# Minibinder design against a Proconiini lipocalin/cytosolic fatty-acid binding domain-containing protein

Target sequence: MGFRIFLLTALSSTFLHLSHSSKCDPEVMAKIEEYWNGKPPENLIETAIAHVKEVVVGTTHGYYPDCPTCVYSFFMPDRVLIAHVYGDGETAVDVVPQIEEHGATYDPTTCTLRYHVYTKCNVTGFYTCTTYGEEGDARGAIKVRADGYDPAYVEEAKEVLKCIGVEITDEYPDHCC

Starting minibinder: MSKEELRNRRVRFKFKFPNLEAWKQFPAMDGKEAVEFFRELFELFKEQNPDDEESIEAFELLLEDMEEVYGK

Predicted complex (target, then binder):
């Protein structure tokens, strides 16, 4: 009886870790606020629009569970177009509502926040989390302006994200169409 | 569906590039190029989904909004 209950509890915890629950972690948020030093970035959507095409170049492990070969996006004032390109040329373009809040872009349809921790020279490093659910490994990504960026700032973004607990381990091409 | 409804919901368009390698070589760089790229995607989407009238209408309305944002 107790052994089976204990195993079910352990399996549930293991299952939640394998699902990489991404509820916003208070310890990560505290490190982000410290990094910003009371000055969260502003005009995130306006900046993304000015970049026109943005490309994901790095993520935490498992950030995209369906394993696209590349991901790019185009912002609009009230939503983002996110293209996921897969092997053999299959493509899904998602049009997702977006609201800007306290250094983040917020998707109200999934309660997902992308905190723009690092915002420098056409490079954005962000922490992704939800307003509900279970805590888990911190998820995040780095995106760049497709028109041009300096890889040195991508490396700096990786270091800043690592300090808050977001480890960028998976690389993506910056020339996705 | 109205433009207001499209702005408040999540929408997905699925299609397949017939020549992935050639398409990977044409990144959209400025706003006009982005609009032209999405016009090409729209034509591809219509060819592959000719009976999906609701999605075709939604994509067309999306393009109108994209042109407003990026076309000038």
């Amino acid at each position: 009886m107790g052994f089976r209950i204990f195993l079910l509890t352990a399996l549930s915890s293991t299952f939640l870790h394998l699902s990489h629950s991404s509820k916003c972690d208070p310890e990560v948020m505290a490190k982000i606020e410290e990094y910003w030093n009371g000055k969260p970035p502003e005009n995130l959507i306006e900046t993304a629009i000015a970049h026109v095409k943005e490309v994901v170049v790095g993520t935490t492990h498992g950030y995209y569970p369906d394993c696209p070969t590349c991901v790019y996006s185009f912002f609009m004032p009230d939503r983002v177009l996110i293209a996921h390109v897969y092997g053999d040329g299959e493509t899904a373009v998602d049009v997702v509502p977006q609201i800007e809040e306290h250094g983040a872009t917020y998707d109200p349809t999934t309660c997902t926040l992308r905190y723009h921790v690092y915002t420098k020279c056409n490079v954005t490093g962000f922490y992704t989390c939800t307003t509900y659910g279970e805590e888990g490994d911190a998820r995040g990504a780095i995106k760049v302006r497709a028109d041009g960026y300096d890889p040195a700032y991508v490396e700096e973004a990786k270091e800043v994200l690592k300090c808050i607990g977001v480890e960028i381990t998976d690389e993506y091409p910056d020339h996705c169409c | 569906m109205s433009k207001e409804e499209l702005r408040n919901r999540r929408v997905r368009f699925k299609f397949k590039f017939p020549n992935l390698e050639a398409w990977k070589q044409f990144p959209a760089m400025d706003g006009k190029e982005a609009v032209e790229f999405f016009r090409e995607l729209f034509e591809l989407f219509k060819e592959q989904n000719p009976d999906d009238e609701e999605s075709i209408e939604a994509f067309e309305l999306l393009l109108e909004d994209m042109e407003e944002v990026y076309g000038k």

All structures and binding outcomes described here were computed, and none was measured in an experiment.

## Candidate 1

Changing the binder's leucine 62 to methionine and valine 69 to glutamate, both in helix 4, was predicted to impair binding. Leu62 had rested against the target's Met76, Leu81 and Val95, whereas methionine kept only Leu81. Glu69 exchanged target Met76 for Ile49 and stayed beside Pro77, putting a charge among nonpolar groups. Either change could have been responsible, and the starting sequence remained the working design.

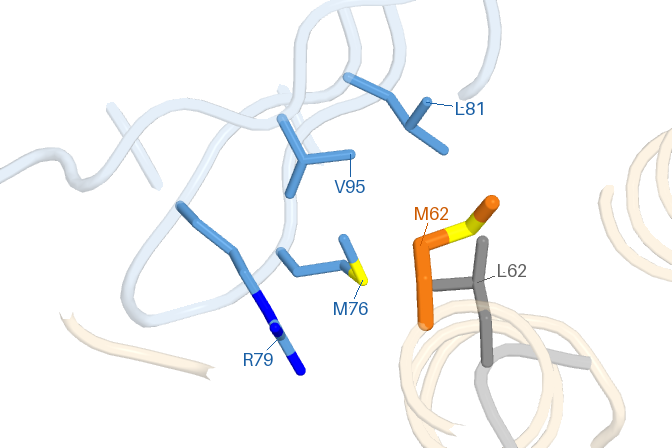
Leucine 62 to methionine near target Met76, Leu81 and Val95, with the old side chain gray, the new one orange and target residues blue. These views use one predicted model apiece and draw its polar contacts as dashes; some don't hold up in repeat predictions, and the text doesn't count them.

## Candidate 2

With loop arginine 10 changed to proline and strand lysine 14 to leucine, the binder ranked about level. Proline gave up arginine's salt bridge to target Asp107 and its packing on Val96 and Thr110, meeting Thr109 instead. Leu14 settled against target Ala92, and the binder shifted position. New contacts may have offset the losses; neither change was kept.

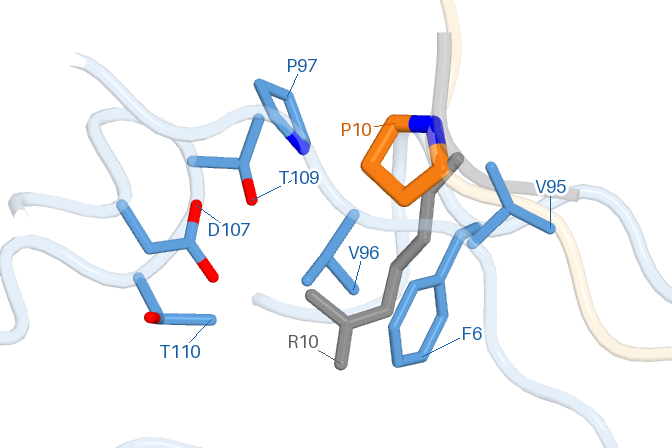
Arginine 10 to proline, with target Val96, Asp107, Thr109 and Thr110.

## Candidate 3

Lysine 16 to glutamate in the strand and lysine 24 to glutamate in helix 2 left predicted affinity essentially unchanged. Glu16 placed a like charge beside target Glu90, but the binder's Lys14 formed a salt bridge to that residue, perhaps compensating. Glu24 leaned on target Cys177, which lysine had only grazed. The working design stayed the same.

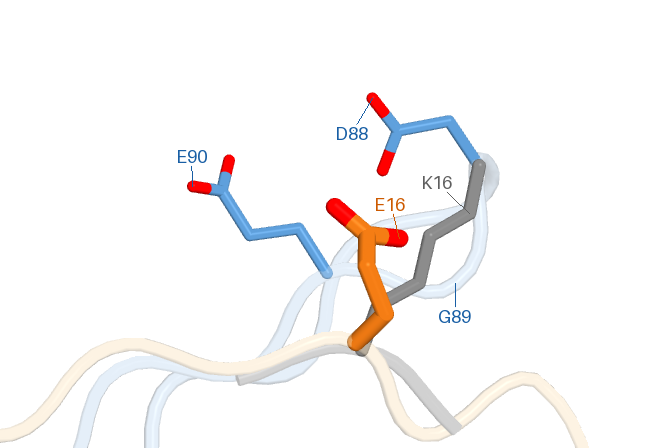
Lysine 16 to glutamate, with target Asp88, Gly89 and Glu90.

## Candidate 4

Leucine 6 to proline in helix 1 and phenylalanine 38 to isoleucine in helix 3 made no clear difference to the prediction. The binder's Leu6 had scarcely reached the target, so little contact was lost. Ile38 preserved the packing on target Phe74 and Leu81, suggesting that a smaller hydrophobic side chain could serve there. The pair was not retained.

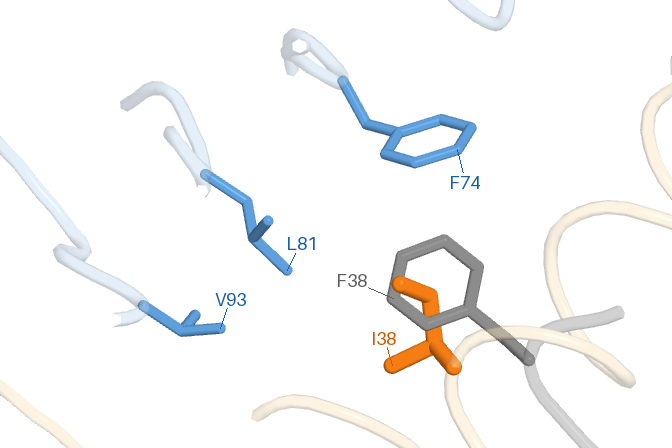
Phenylalanine 38 to isoleucine, with target Phe74, Leu81 and Val93.

## Candidate 5

The candidate combining alanine 28 to phenylalanine in helix 2 with leucine 62 to arginine came out far behind in the prediction. The binder adopted a different pose, with Arg62 hydrogen-bonded to target Thr109 and the formerly free position 28 against target Glu90. A charged side chain plausibly could not occupy leucine's nonpolar site on target Met76, Leu81 and Val95, although neither change was tested alone.

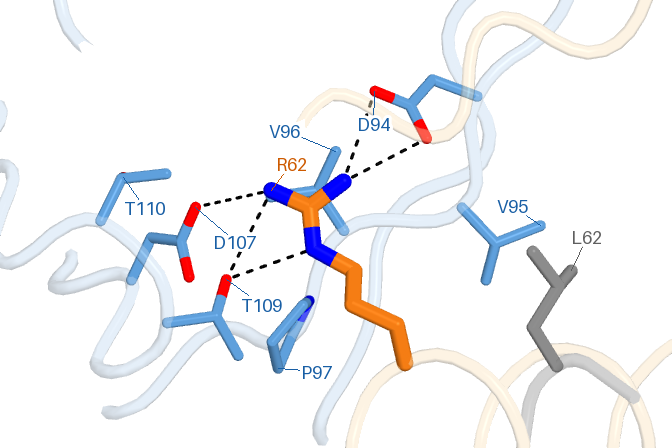
Leucine 62 to arginine near target Val95, Asp107 and Thr109, with the old binder laid onto the new pose.

## Candidate 6

Proline 27 to glycine and alanine 28 to tyrosine, neighbors in helix 2, were predicted to improve binding. Neither new residue made firm contact, though both brushed target Lys53. Nearby, the binder's Trp23 gained packing on target Tyr72 and Ala83, while its Phe37 left Tyr72. Replacing a rigid proline may have let the helix seat its tryptophan better. Both changes entered the working design.

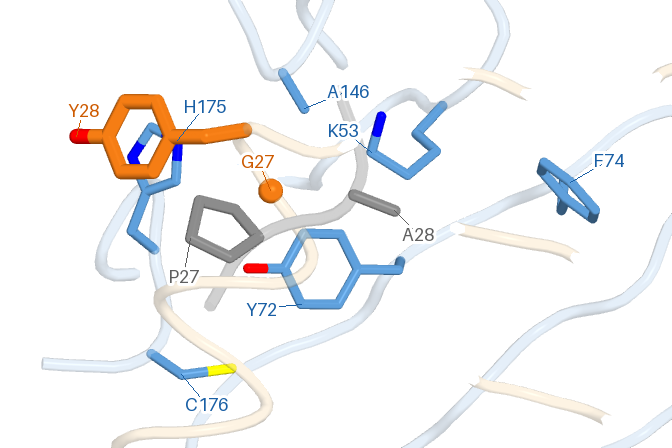
Proline 27 to glycine and alanine 28 to tyrosine, with target Lys53, Tyr72, Phe74 and His175.

## Candidate 7

Phenylalanine 13 to tyrosine in the strand, together with alanine 34 to lysine in helix 3, ranked much lower than the new working design. Tyr13 kept the backbone hydrogen bond to target Val93 and the packing on Val95. Lys34 lost alanine's contact with target Phe74 and lay against Val52 and the similarly charged Lys53. Poor fit of the long lysine was a plausible cause, but tyrosine's added hydroxyl could not be excluded.

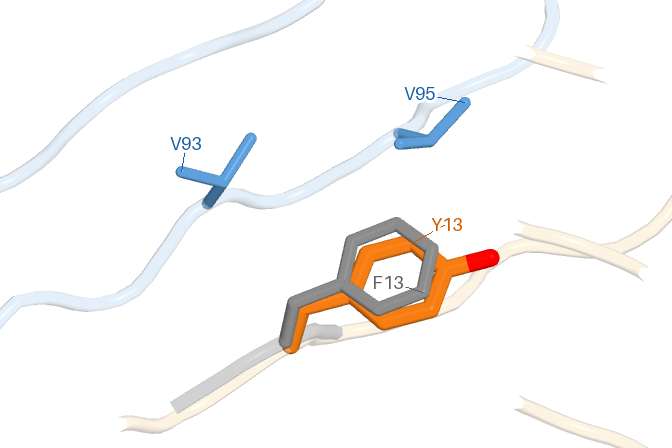
Phenylalanine 13 to tyrosine, with target Val93 and Val95.

## Candidate 8

Changing strand phenylalanine 15 to isoleucine and alanine 34 to proline was expected to reduce affinity sharply. Ile15 retained the backbone hydrogen bond to target Thr91 but lost the ring's packing on Thr91 and Val93. Pro34 still touched target Phe74 and added Val52, though proline can distort a helix. Pairing the backbones apparently did not suffice without a side chain covering the target strand.

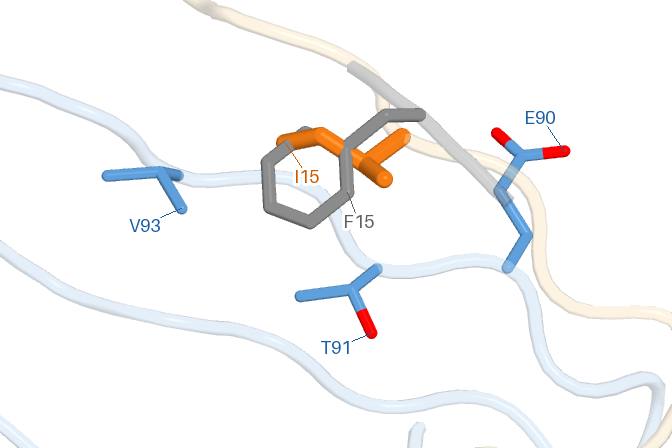
Phenylalanine 15 to isoleucine, with target Glu90, Thr91 and Val93.

## Candidate 9

Phenylalanine 15 to serine, paired with aspartate 65 to serine in helix 4, also fell far behind in the prediction. Ser15 kept only its backbone bond to target Thr91, and Ser65 lost the salt bridge to target Arg79. The binder's Phe17 also lost its backbone bond to target Gly89, hinting that the strand's end had loosened.

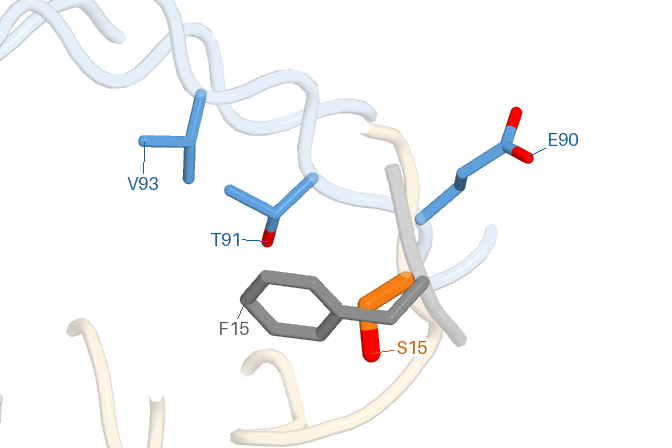
Phenylalanine 15 to serine, with target Glu90, Thr91 and Val93.

## Candidate 10

Phenylalanine 15 to histidine and loop aspartate 30 to glutamate were predicted to impair binding severely. The binder's position 30 only skimmed target Val52 with either side chain. His15 still lay on target Thr91 but not Val93, and the backbone bond to Gly89 was again lost. The smaller, more polar ring seemed the likelier cause.

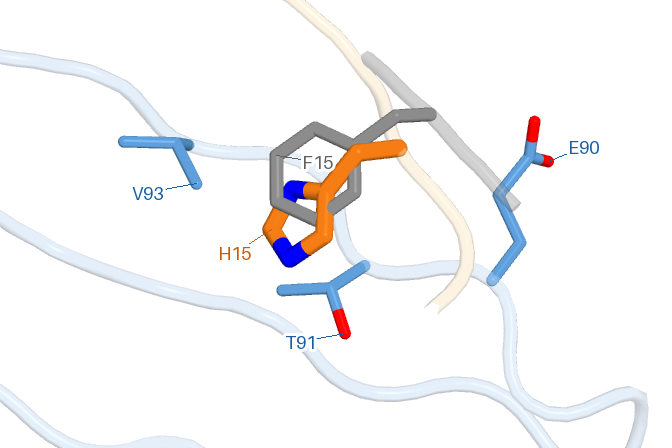
Phenylalanine 15 to histidine, with target Glu90, Thr91 and Val93.

## Candidate 11

With phenylalanine 13 changed to isoleucine and phenylalanine 38 to glutamate, the binder ranked far lower. Ile13 held its backbone bond to target Val93 but no longer covered Val95. Glu38 brought a carboxylate against target Phe74 and Leu81, probably a costly place to bury charge. The binder's Trp23 also came away from target Tyr72, Ala83 and Val85.

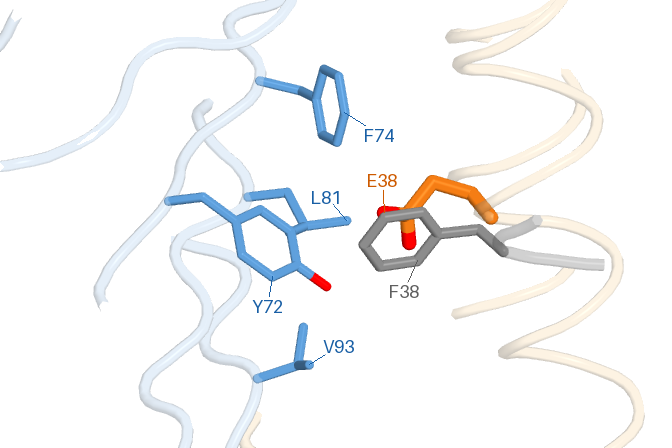
Phenylalanine 38 to glutamate, with target Tyr72, Phe74, Leu81 and Val93.

## Candidate 12

Valine 11 to histidine in the strand and lysine 24 to arginine came out ahead in the prediction. His11 kept the backbone bond to target Val95 and added side-chain packing on it. Arg24 lay against target His175 and Cys177, whereas lysine had made almost no contact. The binder's Trp23 and Phe26 also gained target Thr91 and Phe74, respectively. The larger side chains may have extended the interface, and both joined the working design.

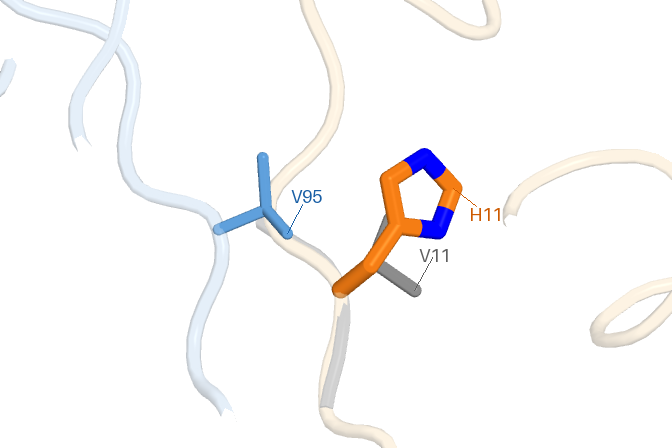
Valine 11 to histidine, with target Val95.

## Candidate 13

Phenylalanine 15 to asparagine and valine 35 to isoleucine in helix 3 ranked lower than the updated working design. The binder's position 35 went from a marginal touch on target Phe74 to no stable contact. Asn15 kept the backbone bond but shed the packing on target Thr91 and Val93. Every replacement of Phe15 had lost Val93, which pointed to that contact as important.

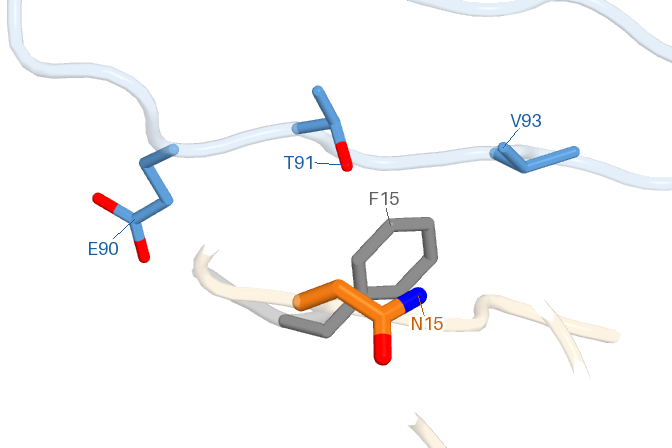
Phenylalanine 15 to asparagine, with target Glu90, Thr91 and Val93.

## Candidate 14

Loop proline 18 to alanine and tyrosine 70 to isoleucine in helix 4 were expected to reduce affinity greatly. No reliable binding pose emerged, so new contacts could not be assigned. Pro18 had only grazed target Gly89, whereas Tyr70 had packed on target Val52, Phe74 and Phe75 and hydrogen-bonded to the Phe75 backbone. Losing that aromatic ring and hydroxyl was the more obvious explanation, though an unconfirmed one.

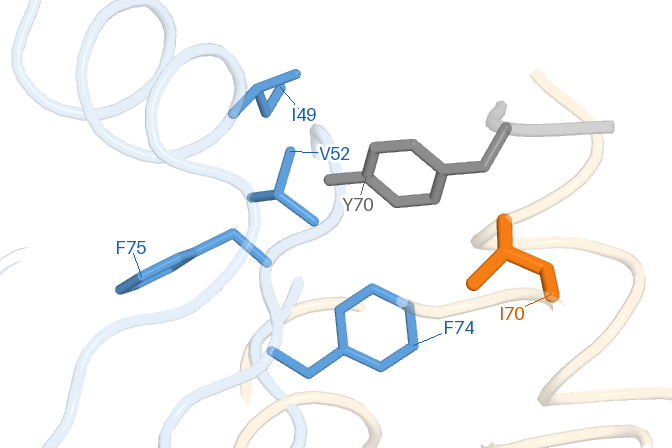
Tyrosine 70 to isoleucine near target Ile49, Val52, Phe74 and Phe75, with the variant laid onto the earlier design's pose.

## Candidate 15

Changing histidine 11 to leucine and loop methionine 29 to glutamate put the candidate far behind in the prediction. Leu11 reproduced histidine's contacts with target Val95. Glu29 lost the backbone hydrogen bond to target Lys53 and sat against the acidic Asp147, while the binder's Trp23 lost its backbone bond to target Tyr72. The disturbance therefore seemed to center on helix 2 and the following loop.

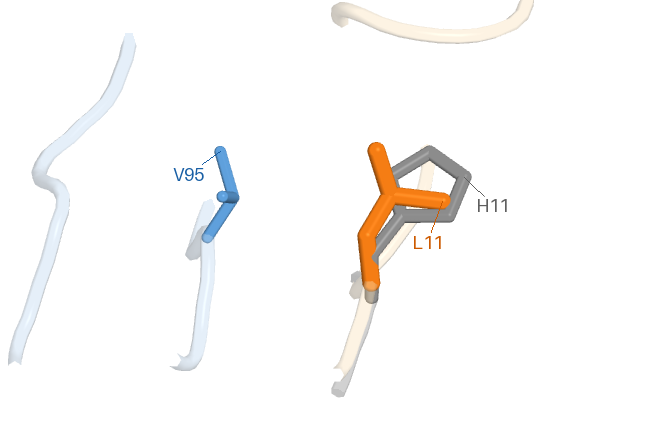
Histidine 11 to leucine, with target Val95.

## Candidate 16

Phenylalanine 13 to tyrosine, this time with tryptophan 23 to isoleucine in helix 2, was predicted to impair binding. Tyr13 again preserved its contacts. Trp23 had spanned target Tyr72, Ala83, Val85, Thr91 and Cys176, while isoleucine merely brushed Gly89. The smaller side chain probably could not fill that broad site, although both candidates carrying Tyr13 had fallen behind.

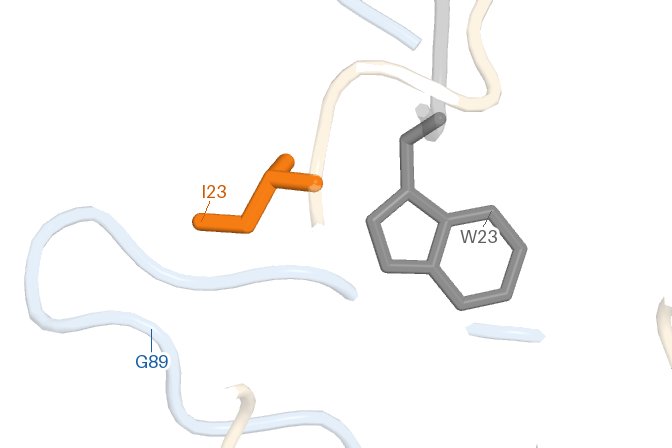
Tryptophan 23 to isoleucine near target Gly89, with the old binder laid onto the new pose.

## Candidate 17

Asparagine 8 to glycine in helix 1 and histidine 11 to valine ranked lower. The binder's position 8 remained at the fringe of target Pro97 and Thr109. Val11 kept its backbone bond but lost the packing on target Val95, and the binder's Arg24 left target His175. This was consistent with a contribution from His11, though glycine could also have destabilized its helix.

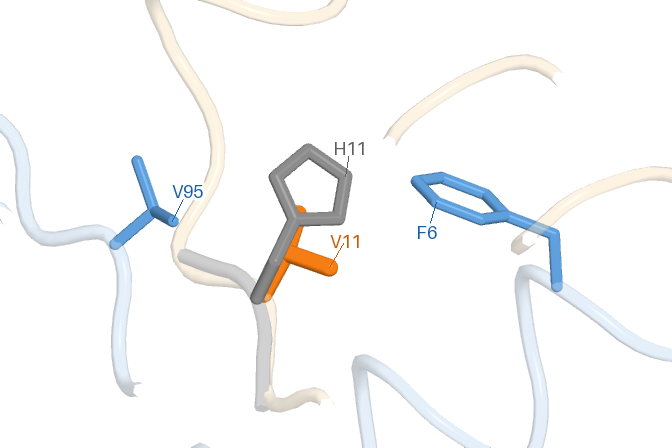
Histidine 11 to valine, with target Phe6 and Val95.

## The final design

Candidate 12 was the best overall, ranking far higher than the start with a confidently predicted interface. It carried valine 11 to histidine, lysine 24 to arginine, proline 27 to glycine and alanine 28 to tyrosine.

Final sequence: MSKEELRNRRHRFKFKFPNLEAWRQFGYMDGKEAVEFFRELFELFKEQNPDDEESIEAFELLLEDMEEVYGK

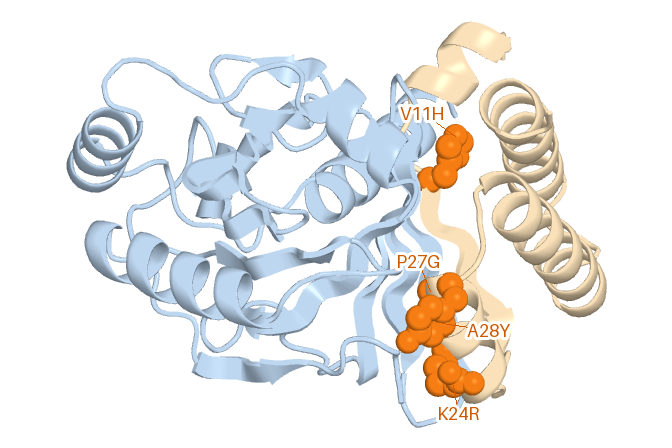
The final complex, with the target pale blue, the binder pale orange and side chains differing from the start as orange spheres.

## What the predictions favored

The predictions favored a binder strand running through positions 11, 13, 15 and 17, paired by backbone hydrogen bonds to target Val95, Val93, Thr91 and Gly89. Side chains covering that strand appeared to matter too, with histidine preferred at 11 and phenylalanine at 13 and especially 15.

Around the strand, the favored binder placed Trp23 across target Tyr72, Ala83 and Val85, with Arg24 on His175 and Gly27 and Tyr28 nearby. The target's nonpolar Phe74, Met76 and Leu81 surface suited a small Ala34, phenylalanine or isoleucine at 38, Leu62 and Met66. The binder's Tyr70 supplied both packing and a hydrogen bond at target Phe75. Salt bridges joined binder Arg10, Arg12, Lys16 and Asp65 to target Asp107, Asp94, Glu90 and Arg79, respectively, though those at 10 and 16 appeared negotiable.

The predictions argued against introducing charge at binder positions 29, 34, 38, 62 and 69, and against shrinking the aromatics at 13, 15, 23 and 70. Because changes always came in pairs, each of these preferences remained an inference.